# Reading the interface of a minibinder for 8-oxo-dGTP diphosphatase

## The starting design

The starting design was a helical minibinder of 83 residues, set against a patch of strands and loops on a bacterial 8-oxo-dGTP diphosphatase. All structures and binding effects described here were computed, not measured in a laboratory.

Target sequence: MKRMKIATAAIISRNGKYLIAKRKVGGIVGGKWEFPGGKVDGDESPKGALARELNEELDINANVGEIFDEHVHRYSTGTIKCLAYKIDFFTGKIELKEHDELRWVFPREFDKIDFVGNDKPICKKIRKLYS

Starting binder sequence: SLEEELSKKTFDELLALQKENANGKPEIVFALIKALFKAAKTLADAKKFKTYLEENEQFLGVIDFLENSFAKTATPEEAAELQ

Predicted starting complex, target first:
Amino acid sequence: MKRMKIATAAIISRNGKYLIAKRKVGGIVGGKWEFPGGKVDGDESPKGALARELNEELDINANVGEIFDEHVHRYSTGTIKCLAYKIDFFTGKIELKEHDELRWVFPREFDKIDFVGNDKPICKKIRKLYS
Amino acid sequence: SLEEELSKKTFDELLALQKENANGKPEIVFALIKALFKAAKTLADAKKFKTYLEENEQFLGVIDFLENSFAKTATPEEAAELQ
């Protein structure tokens, strides 16, 4: 039985724009765009893991809100359960620490952005809010 | 608890405390910000809070939540004026 991993993603919005980040070059998904987040380690709760990842990646302290989306994504090497949370607010100044680029984008721009496959369901759900 | 103690304070008292603690421990800053959300009942208080947040670069990520929370109970005119 394949072991399921849990990944988190942050839905950070301002004035109808959403924060996305470009992954570093390298690896299978290098150079693609994602919502900031990461895998749940050890005994962490999913919300705790997301807050930690946002601090490490963006240098912010995030108040993680309610679940926005939950889906399962299948890779050839296994499956990942993805938990996307709304970020109610954050303190600190967003810094580019582990990504190549940060961008604030409207949902109508998502079709022009090369997202990682795991995050495409999130993009679709956000766009539904504006249709 | 810290939350209970803060709930007894007025908006102006909480804002003064936040100004004194802006660079303090994250758990204290979060508690004060949450208490300020609850205490900011009027457009005048919401504007004071927004001005403080705008003046401090580390709090720009709080502004959207303030505006959205206030808009839930404000008139359309008040909500637009805050924004």

The site centred on target Phe89, which was surrounded by Phe30, Ile33, Lys34 and Phe37 from binder helix 3, and by Val62 and Phe65 from helix 5. Binder Gln58 and Gly61 made backbone-to-backbone hydrogen bonds with target Gly92 and Phe90, respectively. Around this core, binder Pro26 met target Asn61, Phe59 met target Thr91, Asp64 met target Arg14, and Glu57 formed a salt bridge with target Lys93. Each round altered the best design so far, called the parent.

## Round 1: proline 26 to alanine

Predicted binding strength for the proline 26 to alanine variant was far lower than for the parent. The proline ring had rested against target Asn61, and with alanine the binder could not be placed reliably. Proline supplies both a contact surface and a restrained backbone, and either may have been missed.

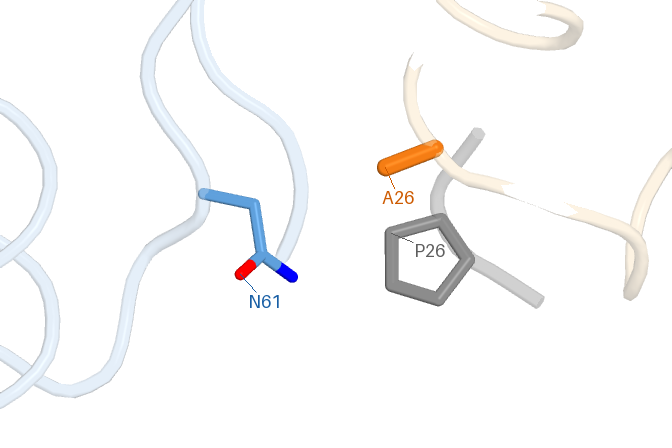
Proline 26 to alanine, with the old side chain in gray, the new one in orange and target Asn61 in blue. The close-ups each come from a single predicted structure, whose polar contacts are dashed; the text counts only contacts that most of the models share.

## Round 2: glutamine 58 to valine

The glutamine 58 to valine variant underperformed the parent in modelled binding. This loop residue traded its backbone hydrogen bond with target Gly92 for contact with target Thr91, and binder Glu57 stopped packing against target Lys93. Valine branches close to the backbone and may have reshaped the loop.

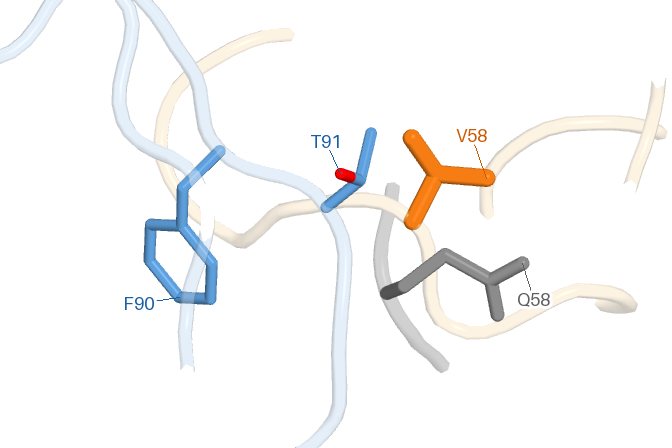
Glutamine 58 to valine near target Phe90 and Thr91, with the old binder laid onto the new pose.

## Round 3: valine 62 to lysine

Relative to the parent, changing valine 62 to lysine greatly weakened the predicted association. Valine had pressed against target Phe89, whereas the variant had no dependable binding arrangement. A long, charged side chain probably fitted poorly into that hydrophobic cluster.

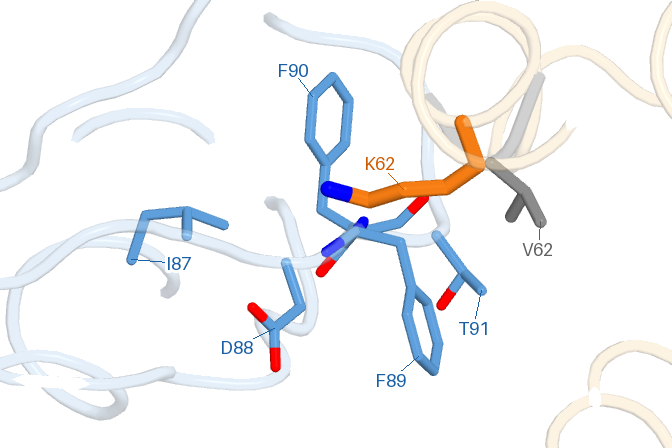
Valine 62 to lysine near target Ile87 through Thr91, with the variant laid onto the parent's pose.

## Round 4: glycine 61 to valine, aspartate 64 to tyrosine, phenylalanine 65 to tryptophan

These three changes in helix 5 were predicted to make the design bind far worse. Gly61 had bonded to the backbone of target Phe90, Asp64 had touched target Arg14, and Phe65 had covered target Asp88 and Phe89. No trustworthy complex emerged. Every replacement was larger, suggesting crowding, though none could be blamed individually.

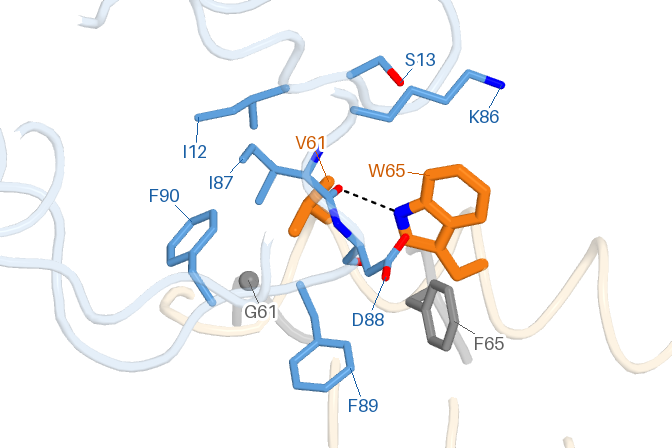
Phenylalanine 65 to tryptophan and glycine 61 to valine, with target residues including Asp88, Phe89 and Phe90.

## Round 5: glutamine 58 to leucine

Computed binding strength for the glutamine 58 to leucine variant fell far below the parent's. Glutamine had bonded through its backbone to target Gly92, but with leucine the binder's placement became uncertain. Leucine lacks valine's branch beside the backbone, so lost polarity may better explain both results.

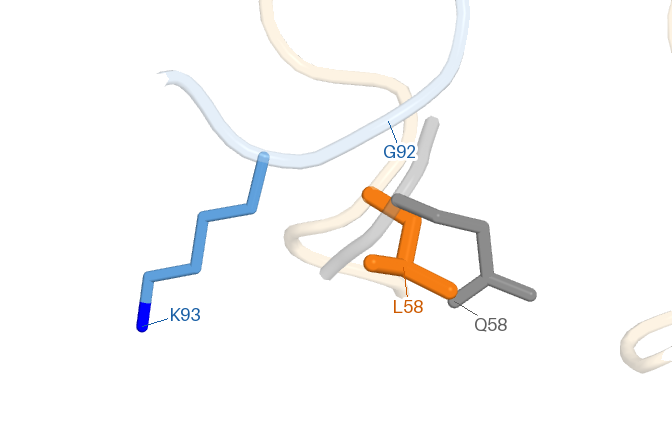
Glutamine 58 to leucine beside target Gly92 and Lys93.

## Round 6: proline 26 to histidine

In predicted binding, the proline 26 to histidine variant trailed the parent. Histidine still lay against target Asn61, which may explain why it cost less than alanine. Contact alone seemed insufficient, however, pointing to a role for proline's shape or rigidity.

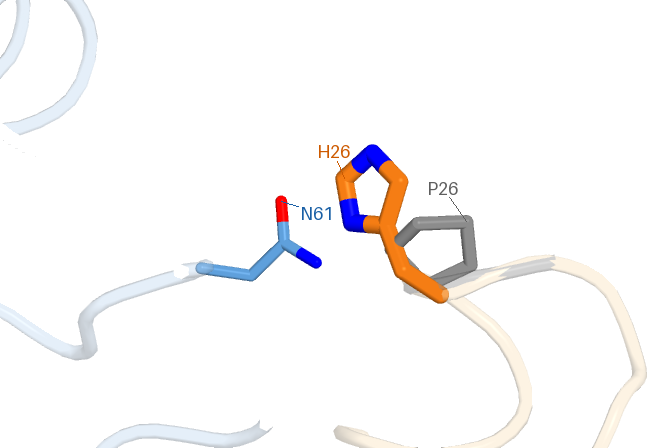
Proline 26 to histidine beside target Asn61.

## Round 7: proline 26 to glutamate, phenylalanine 30 to isoleucine, glutamate 57 to glycine

Together, these changes sharply weakened the modelled association relative to the parent. Pro26 had touched target Asn61, Phe30 had spanned target Asn61, Ala62, Asn63 and Phe89, and Glu57 had paired with target Lys93. The variant found no convincing position. Losing proline had already proved costly, but the missing aromatic ring and salt bridge could also have contributed.

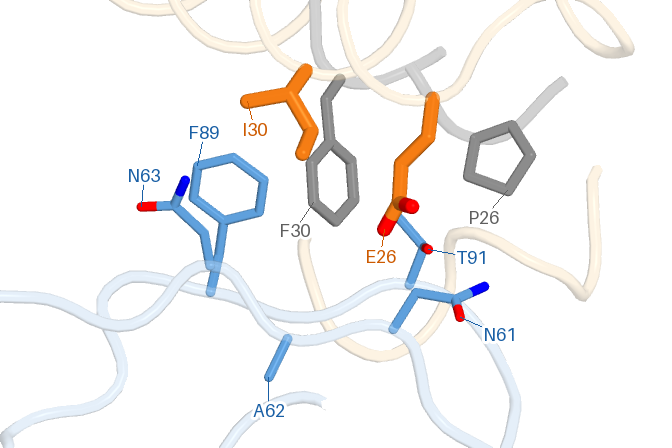
Phenylalanine 30 to isoleucine and proline 26 to glutamate, with target Asn61, Ala62, Asn63, Phe89 and Thr91.

## Round 8: glutamine 58 to glutamate

With glutamine 58 changed to glutamate, the design was expected to bind about as well as the parent, which was retained. The backbone hydrogen bond to target Gly92 survived. Glutamate is polar and shaped much like glutamine, so it probably preserved the loop geometry on which that bond depended.

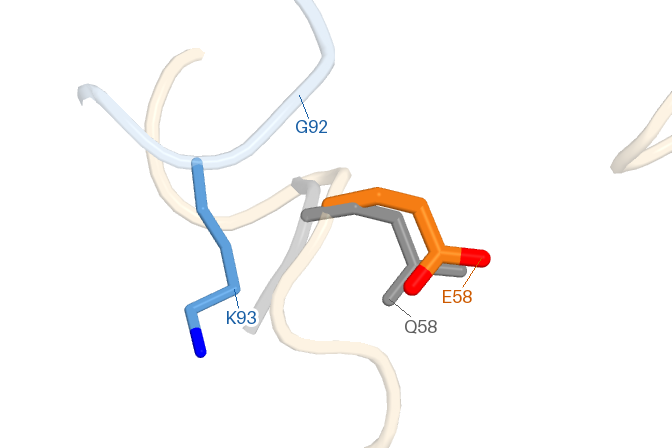
Glutamine 58 to glutamate beside target Gly92 and Lys93.

## Round 9: phenylalanine 30 to isoleucine, lysine 34 to tyrosine, leucine 60 to valine

Predicted binding strength for this variant was much lower than for the parent. Phe30 and Lys34 had both leaned on target Phe89, while Leu60 had only grazed target Arg14. The new complex was too uncertain to interpret. Isoleucine 30 had now appeared in two large losses, but never alone, so its role remained unproven.

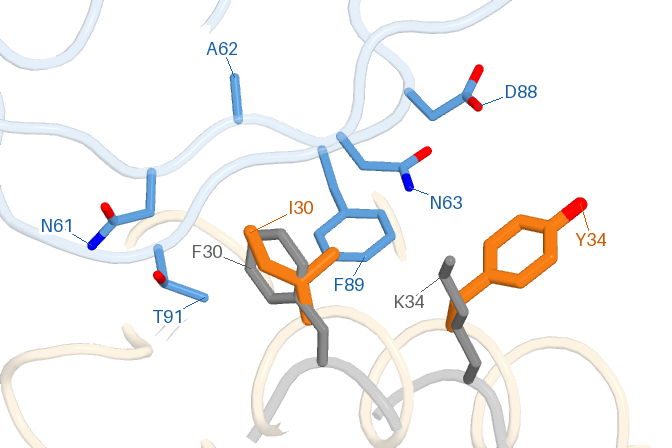
Phenylalanine 30 to isoleucine and lysine 34 to tyrosine, with target residues including Asn61, Asn63, Asp88 and Phe89.

## Round 10: lysine 25 to proline, leucine 60 to glutamine, threonine 73 to isoleucine

This variant outperformed the parent in computed binding and became the new parent. Where leucine had merely brushed target Arg14, Gln60 made a backbone hydrogen bond with it. Binder positions 25, in a loop, and 73, in helix 5, had no lasting target contact before or after. The new bond was a plausible contributor, but the three changes were never separated.

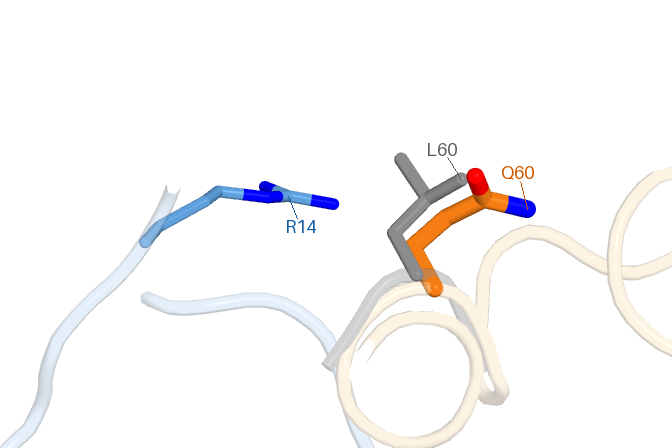
Leucine 60 to glutamine beside target Arg14.

## Round 11: lysine 34 to serine, phenylalanine 59 to tyrosine, phenylalanine 65 to leucine

Relative to the new parent, these changes greatly weakened the predicted association, leaving no well-defined complex. Lys34 and Phe65 had flanked target Phe89, and Phe59 had rested on target Thr91. Two smaller side chains may have uncovered target Phe89, although the added tyrosine hydroxyl could also have mattered.

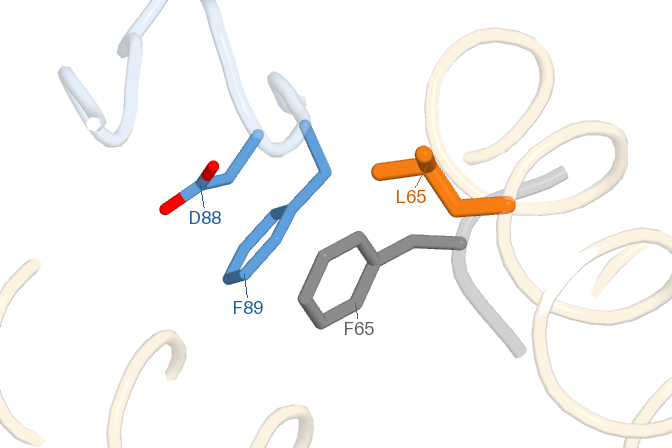
Phenylalanine 65 to leucine beside target Asp88 and Phe89.

## Round 12: glutamate 78 to aspartate

Changing glutamate 78 to aspartate was predicted to make the design bind worse. Neither residue made sustained target contact from helix 6. Elsewhere, binder Pro26 lost contact with target Asn61, and Val62 with target Phe89, while Ile33 gained packing against target Thr91, and Gln58 against target Gly92. Aspartate suits helices less well than glutamate, so an indirect structural shift was possible.

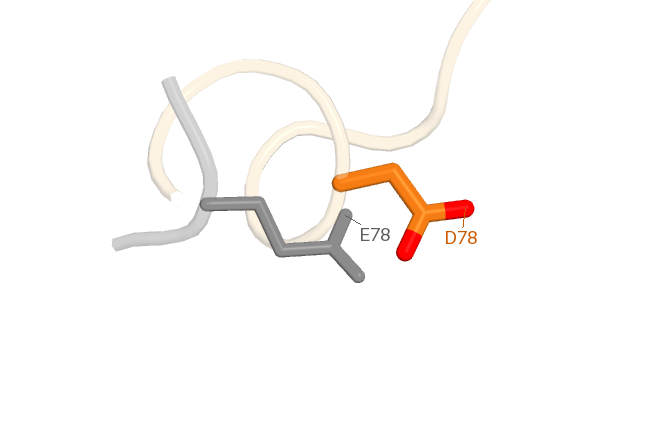
Glutamate 78 to aspartate, with no target residue near enough to draw.

## Round 13: glutamine 18 to leucine

Modelled binding strength for the glutamine 18 to leucine variant was higher than for the parent, and the change was kept. This helix 2 position had no persistent target contact in either form, so the contacts did not explain the gain. Leucine favors helices and may have steadied the fold.

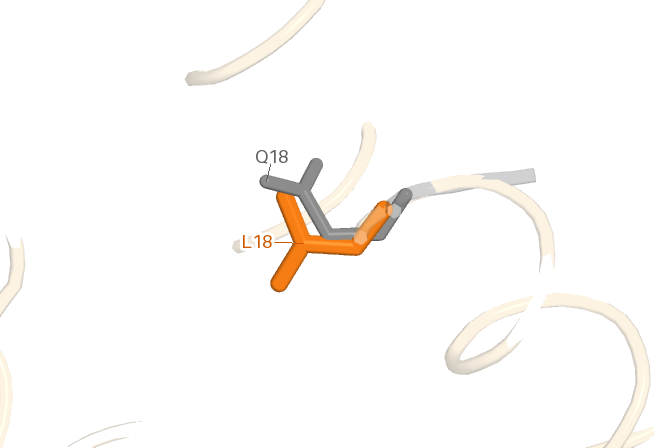
Glutamine 18 to leucine, with no target residue near enough to draw.

## Round 14: phenylalanine 37 to valine

The phenylalanine 37 to valine variant surpassed the parent in predicted binding and was carried forward. Phenylalanine had reached target Phe89, whereas valine made no consistent target contact. Removing one bulky ring may have let the remaining side chains settle better, a reminder that a residue can touch the target and still be dispensable.

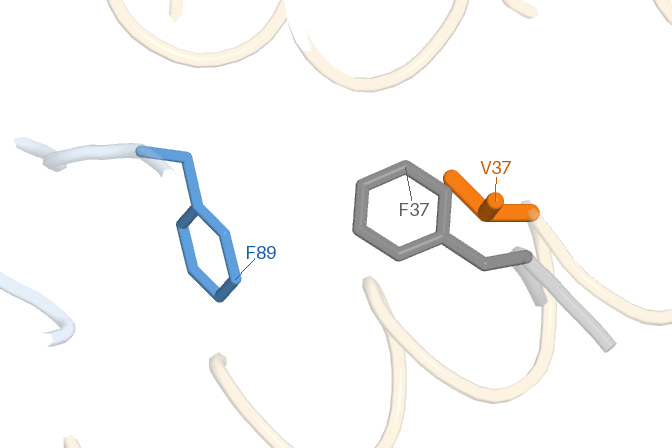
Phenylalanine 37 to valine near target Phe89.

## Round 15: phenylalanine 30 to tyrosine, glutamate 57 to aspartate, glutamine 58 to asparagine

Compared with the parent, these changes severely weakened the computed association. Tyr30 gained hydrogen bonds to the backbone of target Asn61 and Ala62, but lacked the contact with target Thr91 that Phe30 had by then acquired. Asp57 touched target Lys93 without a salt bridge, Asn58 kept the backbone bond to target Gly92 and added packing there, and Pro26 parted from target Asn61. The extra hydrogen bonds apparently did not repay what was lost.

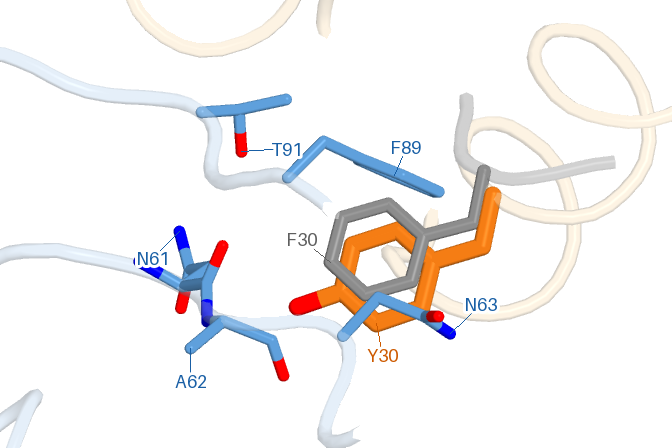
Phenylalanine 30 to tyrosine, with target Asn61, Ala62, Asn63, Phe89 and Thr91.

## Round 16: glutamate 57 to aspartate

Changing glutamate 57 to aspartate alone made little difference to predicted binding, and the parent was retained. The shorter side chain stopped packing against target Lys93 but kept the salt bridge, suggesting that charge mattered more than length. The previous round's loss therefore probably involved Tyr30, Asn58 or the combination of changes.

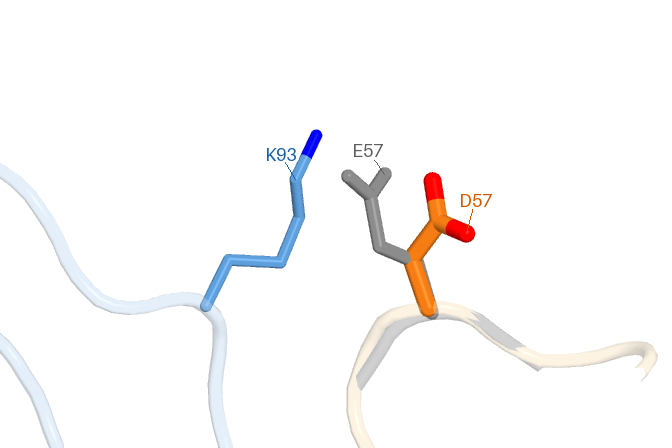
Glutamate 57 to aspartate beside target Lys93.

## The final design

The best design came from round 14 and was predicted to bind far better than the start, with a confidently modelled interface. It carried glutamine 18 to leucine, lysine 25 to proline, phenylalanine 37 to valine, leucine 60 to glutamine and threonine 73 to isoleucine.

Final binder sequence: SLEEELSKKTFDELLALLKENANGPPEIVFALIKALVKAAKTLADAKKFKTYLEENEQFQGVIDFLENSFAKIATPEEAAELQ

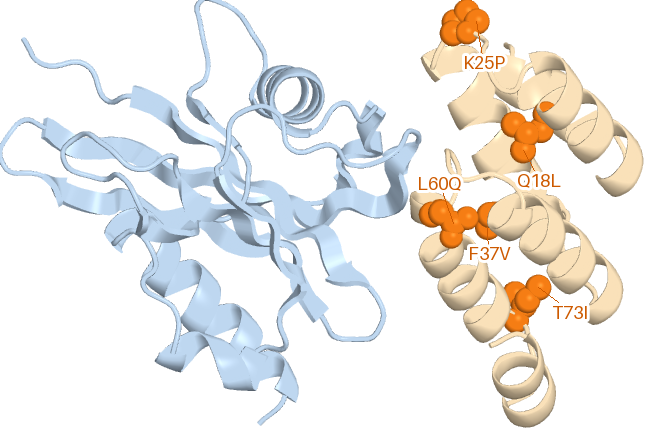
The whole final complex, with the target in pale blue, the binder in pale orange and side chains that differ from the start as orange spheres.

## What this target wants from a binder

The predictions favored a largely hydrophobic enclosure for target Phe89, built from binder Phe30, Ile33, Val62, Phe65 and the long side chain of Lys34, with valine preferred to phenylalanine at 37. Around it, they favored proline at 26 against target Asn61, glutamine or glutamate at 58 beside target Gly92, and either acidic residue at 57 opposite target Lys93. Binder Phe59, Gly61 and Asp64 completed the interface, although these, like positions 30, 34 and 65, were changed only in groups, and Ile33 was never varied.

The predictions disfavored lysine at binder position 62, valine or leucine at 58, replacing Pro26, and altering several interface residues at once. They rewarded preserving the central contacts while adjusting positions at their margin or away from the target, though the loss with aspartate at 78 showed that distant changes also carried risk.